The target is a DUF6894 domain-containing protein from Brevundimonas.

Target sequence: MATYDFIVSGVDPEMALQSVASSDADAWREAVLFLSEILRERPVREGGAFLLEIIVRNEGREVCRVCASSG

Starting nanobody, numbered sequentially along the chain: DVQLVESGGGLVQAGGSLRVSCAASGRTFSRLNGGWFRQAPGKEREFVAAINDSNGNTYYADSVKGRFTISRDSAKNTVYLQMNSLKPEDTAVYYCAAWSFPSNFVGTTPSVQDYWGQGTQVTVSS

Here is the predicted structure of the unmutated complex.
Amino acid sequence: MATYDFIVSGVDPEMALQSVASSDADAWREAVLFLSEILRERPVREGGAFLLEIIVRNEGREVCRVCASSG
Amino acid sequence: DVQLVESGGGLVQAGGSLRVSCAASGRTFSRLNGGWFRQAPGKEREFVAAINDSNGNTYYADSVKGRFTISRDSAKNTVYLQMNSLKPEDTAVYYCAAWSFPSNFVGTTPSVQDYWGQGTQVTVSS
């Protein structure tokens, strides 16, 4: 079990969150689920284009990045 | 629709202890992720502690780990912060905050929080 940091960009202001997960794979899974929640709740912005990214870190080590975009 | 009210702040000598409370009212959340932030004069509001009510996990800023304990009394819809071994640098206005996202996360930046209290002053004298 470790604490992971989740840095969310593509929203203003940027958000940071934490969650405890038992592995890097579980932390990645949590990030994917959270990204889907953001997308469902996100209001449409200028022209519909967007880039949303969650960077997952454990004690500074980047574990993964998950992205959603529309162009 | 949710109101957060802090209480329990005050003046305490270095090395002492203090407990602050945050009671939530209005539209009730059966699961309320609650947290504490603090702001010293001239500084940005910073994360102190949070509790994820759905799984009970707790999170602390490095500067308070081992000294502060966050807890919740669900029956009273109240979140507590027990502050032990207080230092003058802990002097700040302490703000209760709440996040209502239905996930395993707690927010650690002010931008994530849906609700804020008015703050309670904690002053630690040397």

All structures, and every gain, loss or tie in binding, are computed estimates rather than measurements.

The first mutant was G107I+T108I, in CDR3. G107 only grazed target A16 and L17, while T108 lay against target Q18 and hydrogen-bonded to the A16 backbone. The pair left the binder about as sticky as before in the prediction, so the starting design remained the parent. I107 reached target L17 and I108 kept the backbone-to-backbone bond, but T108's other hydrogen bond disappeared, as did some contacts from binder T109 and S111. Gains and losses may have cancelled.

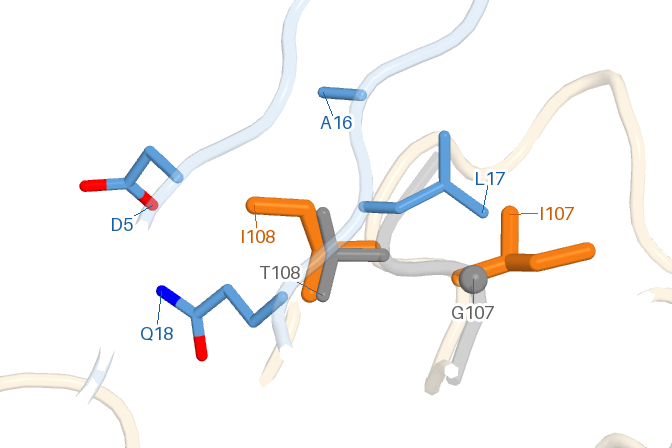
G107I+T108I beside target A16, L17 and Q18, with old side chains gray, new ones orange and target residues blue. Here and below, any dashes link polar atoms that lie close in one sampled model; only those that persist from model to model count as bonds in the text.

In Y59T+T109G, the CDR2 tyrosine had covered target T3, Q18, S19 and V20 and hydrogen-bonded to the V20 backbone, and T109 had bonded to target A16. The mutations made for a worse predicted binder. No reliable pose emerged, though losing a broad ring and a threonine hydroxyl could plausibly have loosened both sites.

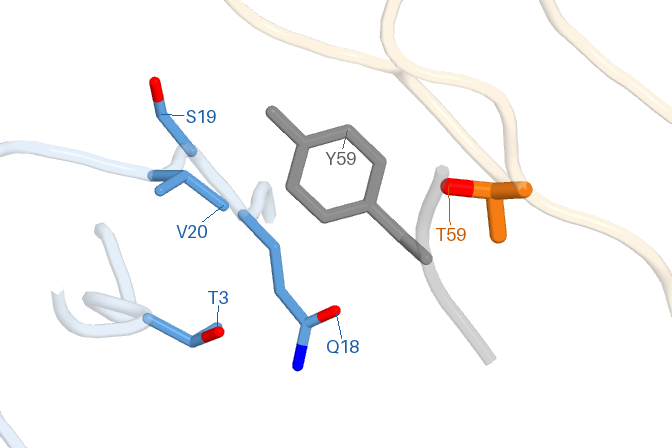
Y59T with target T3, Q18, S19 and V20.

F105G+T109V+S111L changed three CDR3 residues. F105 had nestled among target F6, L17, S19, E30 and F34, while T109 and S111 bonded to the backbone of target A16 and E14. Predicted affinity fell, and the placement was uncertain. Glycine would leave a hole between the target's strand and helix, and neither valine nor leucine offers a hydroxyl, so any of the three could have contributed.

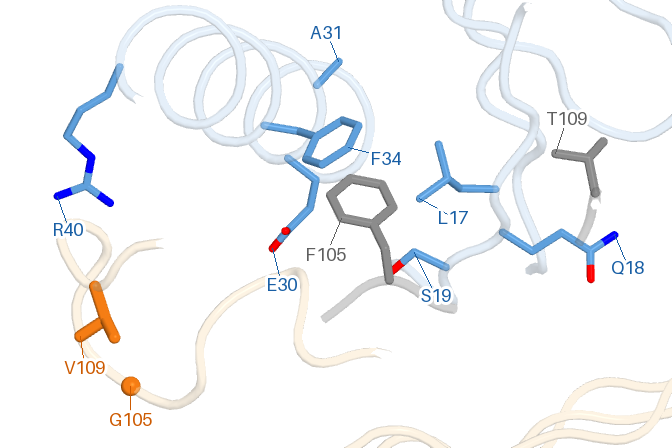
F105G+T109V near target L17, E30 and F34, overlaid on the parent's pose.

Y59T+T108L again replaced the tyrosine over target T3 and Q18 to V20, along with the threonine bonded to target A16. The binder came out less sticky in the model, with no dependable pose. Since another aliphatic residue had been tolerated at 108, suspicion fell more on Y59T.

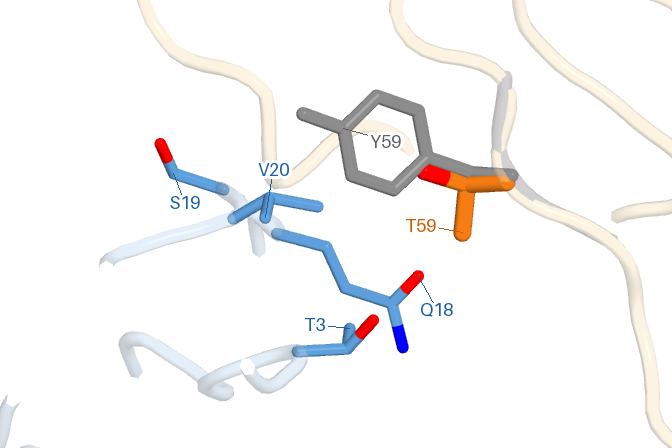
Y59T near target T3 and Q18 to V20, overlaid on the parent's pose.

F105Y+V106A altered the ring between target L17 and F34, plus the valine that touched target Q18 and paired with its backbone. This made for a worse computed binder, which could not be placed confidently. A hydroxyl may be hard to bury in that largely nonpolar site, and alanine offers Q18 less surface.

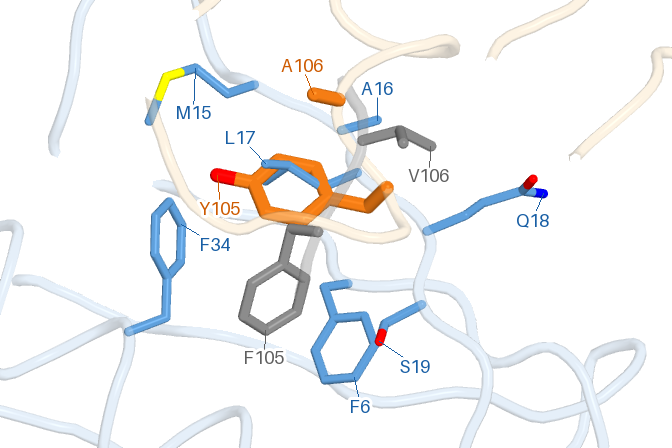
F105Y+V106A near target F6, L17, Q18 and F34, overlaid on the parent's pose.

F105Y+V106L combined the same ring change with a larger residue in place of the valine on target Q18. Expected affinity was lower, and the pose again unresolved. With both a smaller and a larger residue at 106 faring poorly, the shared F105Y was the simplest explanation, though it was not isolated.

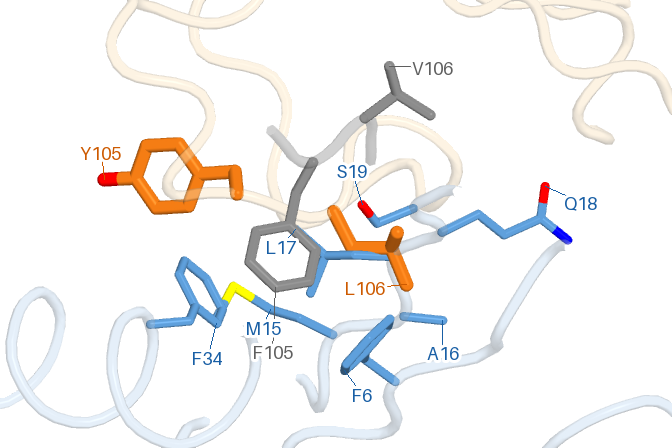
F105Y+V106L near target F6, L17, Q18 and F34, overlaid on the parent's pose.

Y59W+F105Y+T108I changed the ring on target V20, the ring on target L17 and F34, and the threonine on target A16. It rendered the binder less sticky in the prediction and gave no trustworthy pose. T108I had already appeared in a neutral mutant, so the two enlarged aromatics were likelier culprits.

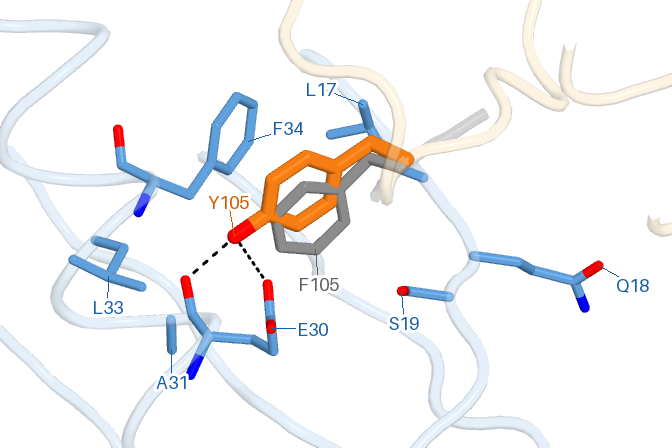
F105Y with target L17, S19, E30 and F34.

G107L+V112L replaced the glycine skimming target A16 and L17 and the valine resting on target M15 and L17. The result was a better predicted binder, which became the parent. L107 lay against target M15 and L17, and L112 against P13 and M15. Fuller coverage of this hydrophobic patch probably outweighed the contacts lost at binder T109 and S111. G107I+T108I had suffered those same losses and only broken even, so leucine's shape at 107, the longer residue at 112 or the retained T108 may have mattered.

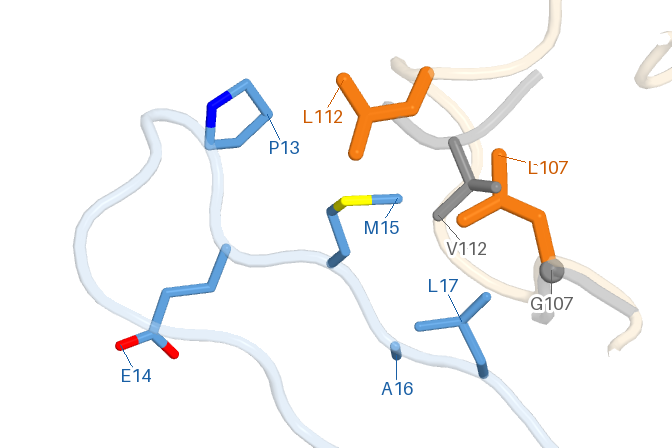
G107L+V112L along target P13, M15 and L17.

In N55T+N104G, N55 of CDR2 had no stable target contact, and N104 had bonded to target S19 through its own backbone. Predicted affinity dropped sharply, and no convincing pose was found. The contacts don't explain this, since glycine can make the same backbone bond.

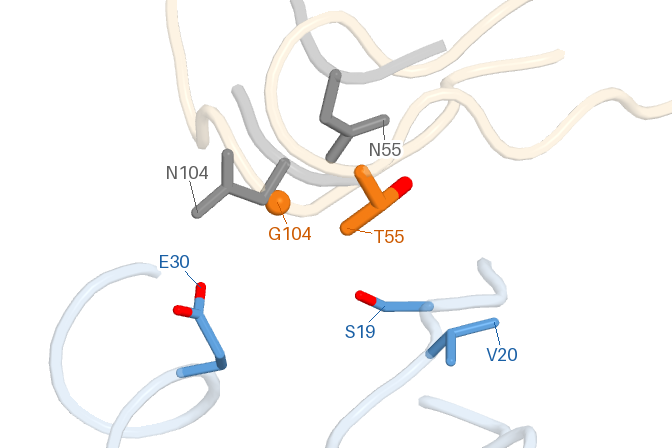
N55T+N104G near target S19, V20 and E30.

P102R+N104G+S111G changed a proline with no lasting target contact, the asparagine bonded to target S19, and a serine that by now only brushed target P13. The trio rendered the binder far stickier in the model and became the parent. R102 lay against target F34 and formed salt bridges with E37 and E41, G104 kept the S19 bond, and G111 made no consistent contact. Elsewhere, binder K65 paired with target E59, Y60 bonded to target Q18 and D62 came near the like-charged target D5, while binder Y59 and W99 lost some contacts.

Arginine suits this acidic helix face and was the likeliest source of the gain, although the glycines may have helped the loop settle. The presence of N104G here also suggested that the previous loss came from N55T or from that particular pairing.

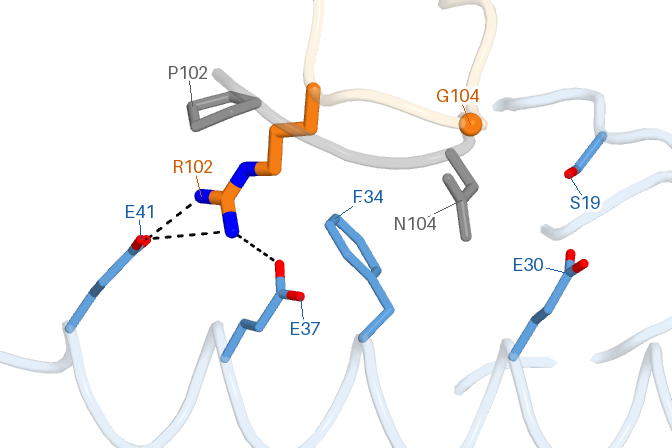
P102R+N104G with target S19, F34, E37 and E41.

W99E+Q113I changed two CDR3 residues, neither in steady contact with the target in this parent. It made for a better computed binder and was carried forward. The new residues did not engage the target either, so any effect was presumably indirect, perhaps through loop shape. Binder R102 gained a salt bridge to target E30, Y59 regained target T3 and V106 regained its packing on Q18. The recent contacts from binder Y60 and K65 vanished, along with D62's like-charge approach.

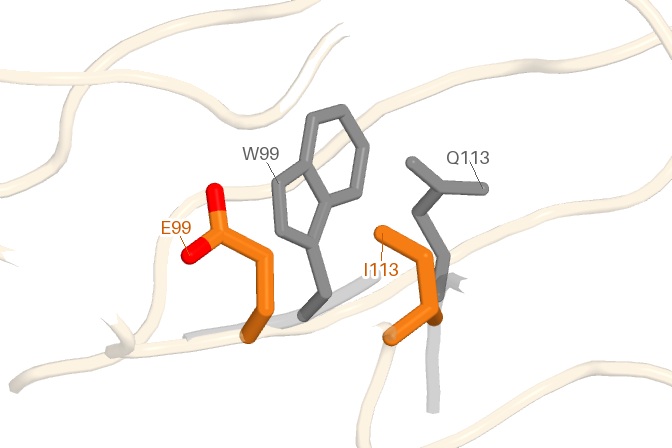
W99E+Q113I, with no target residue close enough to be drawn.

Y59F+L107F swapped the tyrosine on target T3 and Q18 to V20 and the leucine on target L17. Modelled affinity was severely compromised, with no reliable pose. The tyrosine's hydroxyl may matter even though its V20 hydrogen bond was absent in this parent, or a rigid ring at 107 may have crowded the strand.

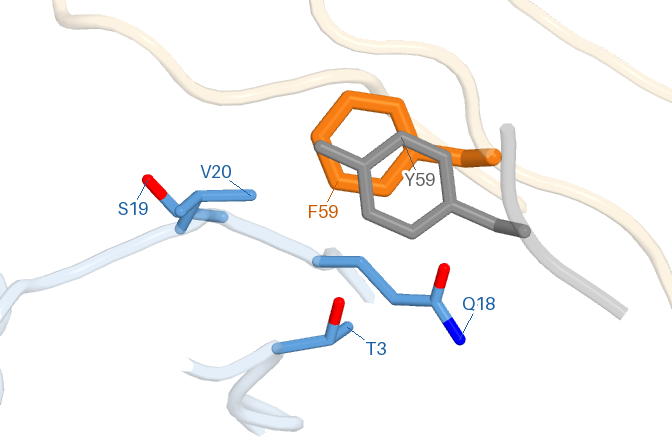
Y59F with target T3, Q18, S19 and V20.

F101T+V106I+T109I replaced a ring spanning target M15, L17 and F34, the valine on target Q18, and a threonine that touched target M15 and bonded to A16. The binder was predicted to be much less sticky, and its position was uncertain. Lost aromatic coverage and a lost hydroxyl were both reasonable explanations, and V106I could not be judged separately.

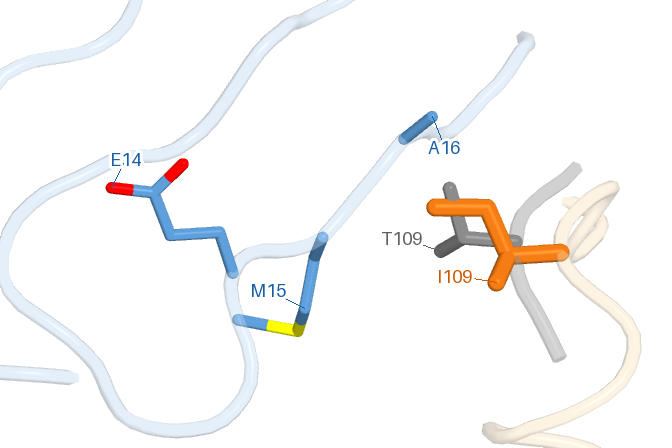
T109I beside target E14, M15 and A16.

Y59S+F105S+L112E changed the tyrosine over target V20, the phenylalanine among target F6, L17, S19 and E30, and the leucine on target P13 and M15. It made for a far worse binder in the calculation, without a credible pose. Serines would leave much of both aromatic sites empty, and glutamate would put a charge against nonpolar surface.

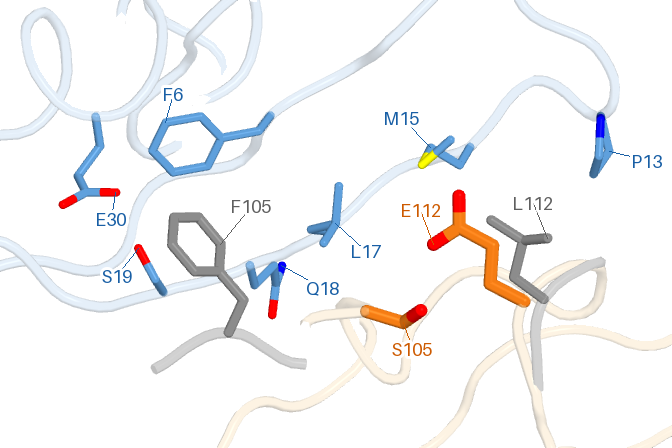
F105S+L112E near target F6, P13, M15 and L17, overlaid on the parent's pose.

R102K+F105Y altered the arginine that bridged target E30 and E37 while resting on F34, together with the ring on target F6 and L17. Predicted affinity fell steeply, and no pose was well supported. Lysine keeps the charge but may span two glutamates less well. However, every earlier mutant containing F105Y had also lost ground, so lysine could not be singled out.

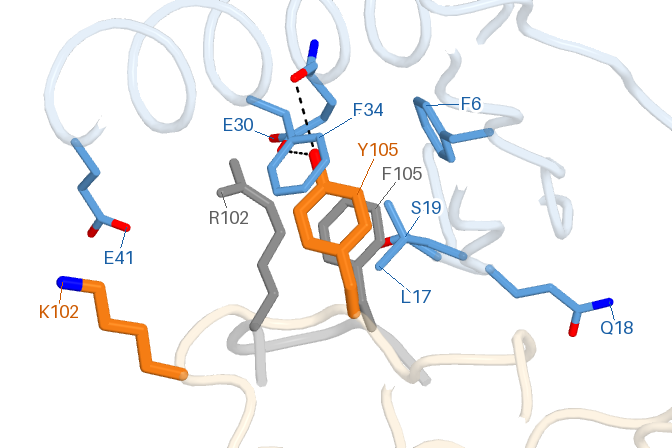
R102K+F105Y with target F6, L17, E30, F34 and E41.

Y59R+G111T replaced the tyrosine over target T3 and Q18 to V20 and a glycine at the fringe of target P13. The pair rendered the binder far less sticky in the prediction, with no settled pose. A flexible, charged chain probably substitutes poorly for a flat ring on this uncharged patch, though threonine might also have constrained the loop.

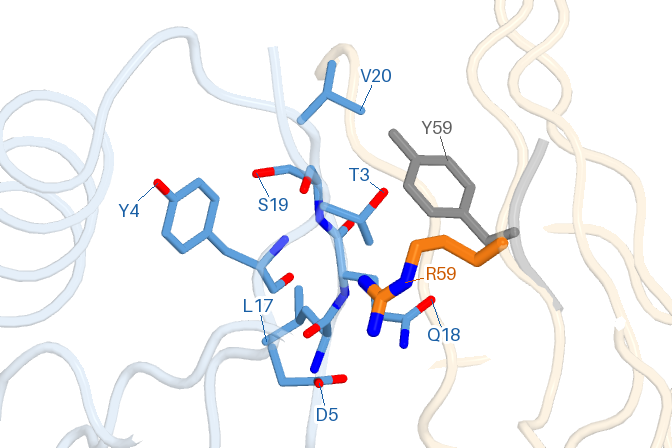
Y59R near target T3 and Q18 to V20, overlaid on the parent's pose.

The best design was therefore W99E+P102R+N104G+G107L+S111G+V112L+Q113I, predicted to bind far better than the start, with a confidently modelled interface.

Final sequence: DVQLVESGGGLVQAGGSLRVSCAASGRTFSRLNGGWFRQAPGKEREFVAAINDSNGNTYYADSVKGRFTISRDSAKNTVYLQMNSLKPEDTAVYYCAAESFRSGFVLTTPGLIDYWGQGTQVTVSS

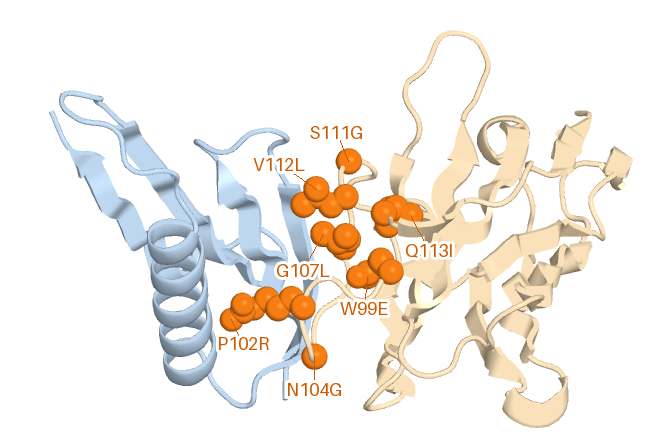
The final complex, with the target pale blue, the binder pale orange and side chains that differ from the start as orange spheres.

For this target, the predictions favor a CDR3 that runs along the exposed strand, with binder V106 and T108 pairing backbone to backbone with target Q18 and A16, and T109 adding a hydrogen bond to A16. They favor phenylalanines at binder 101 and 105 between strand and helix, leucines at 107 and 112 over target P13, M15 and L17, and arginine at 102 facing target E30 and E37. In CDR2, N57 and Y59 cover target V20 and, through the tyrosine, its neighbors.

They argue against shrinking the aromatic anchors, adding a hydroxyl at 105, removing the one at 109 or putting a charge at 112. Every mutant that changed Y59, F105 or T109 was predicted to bind worse, even with conservative swaps. Because mutations always came in combination, these preferences remain inferences about the individual positions.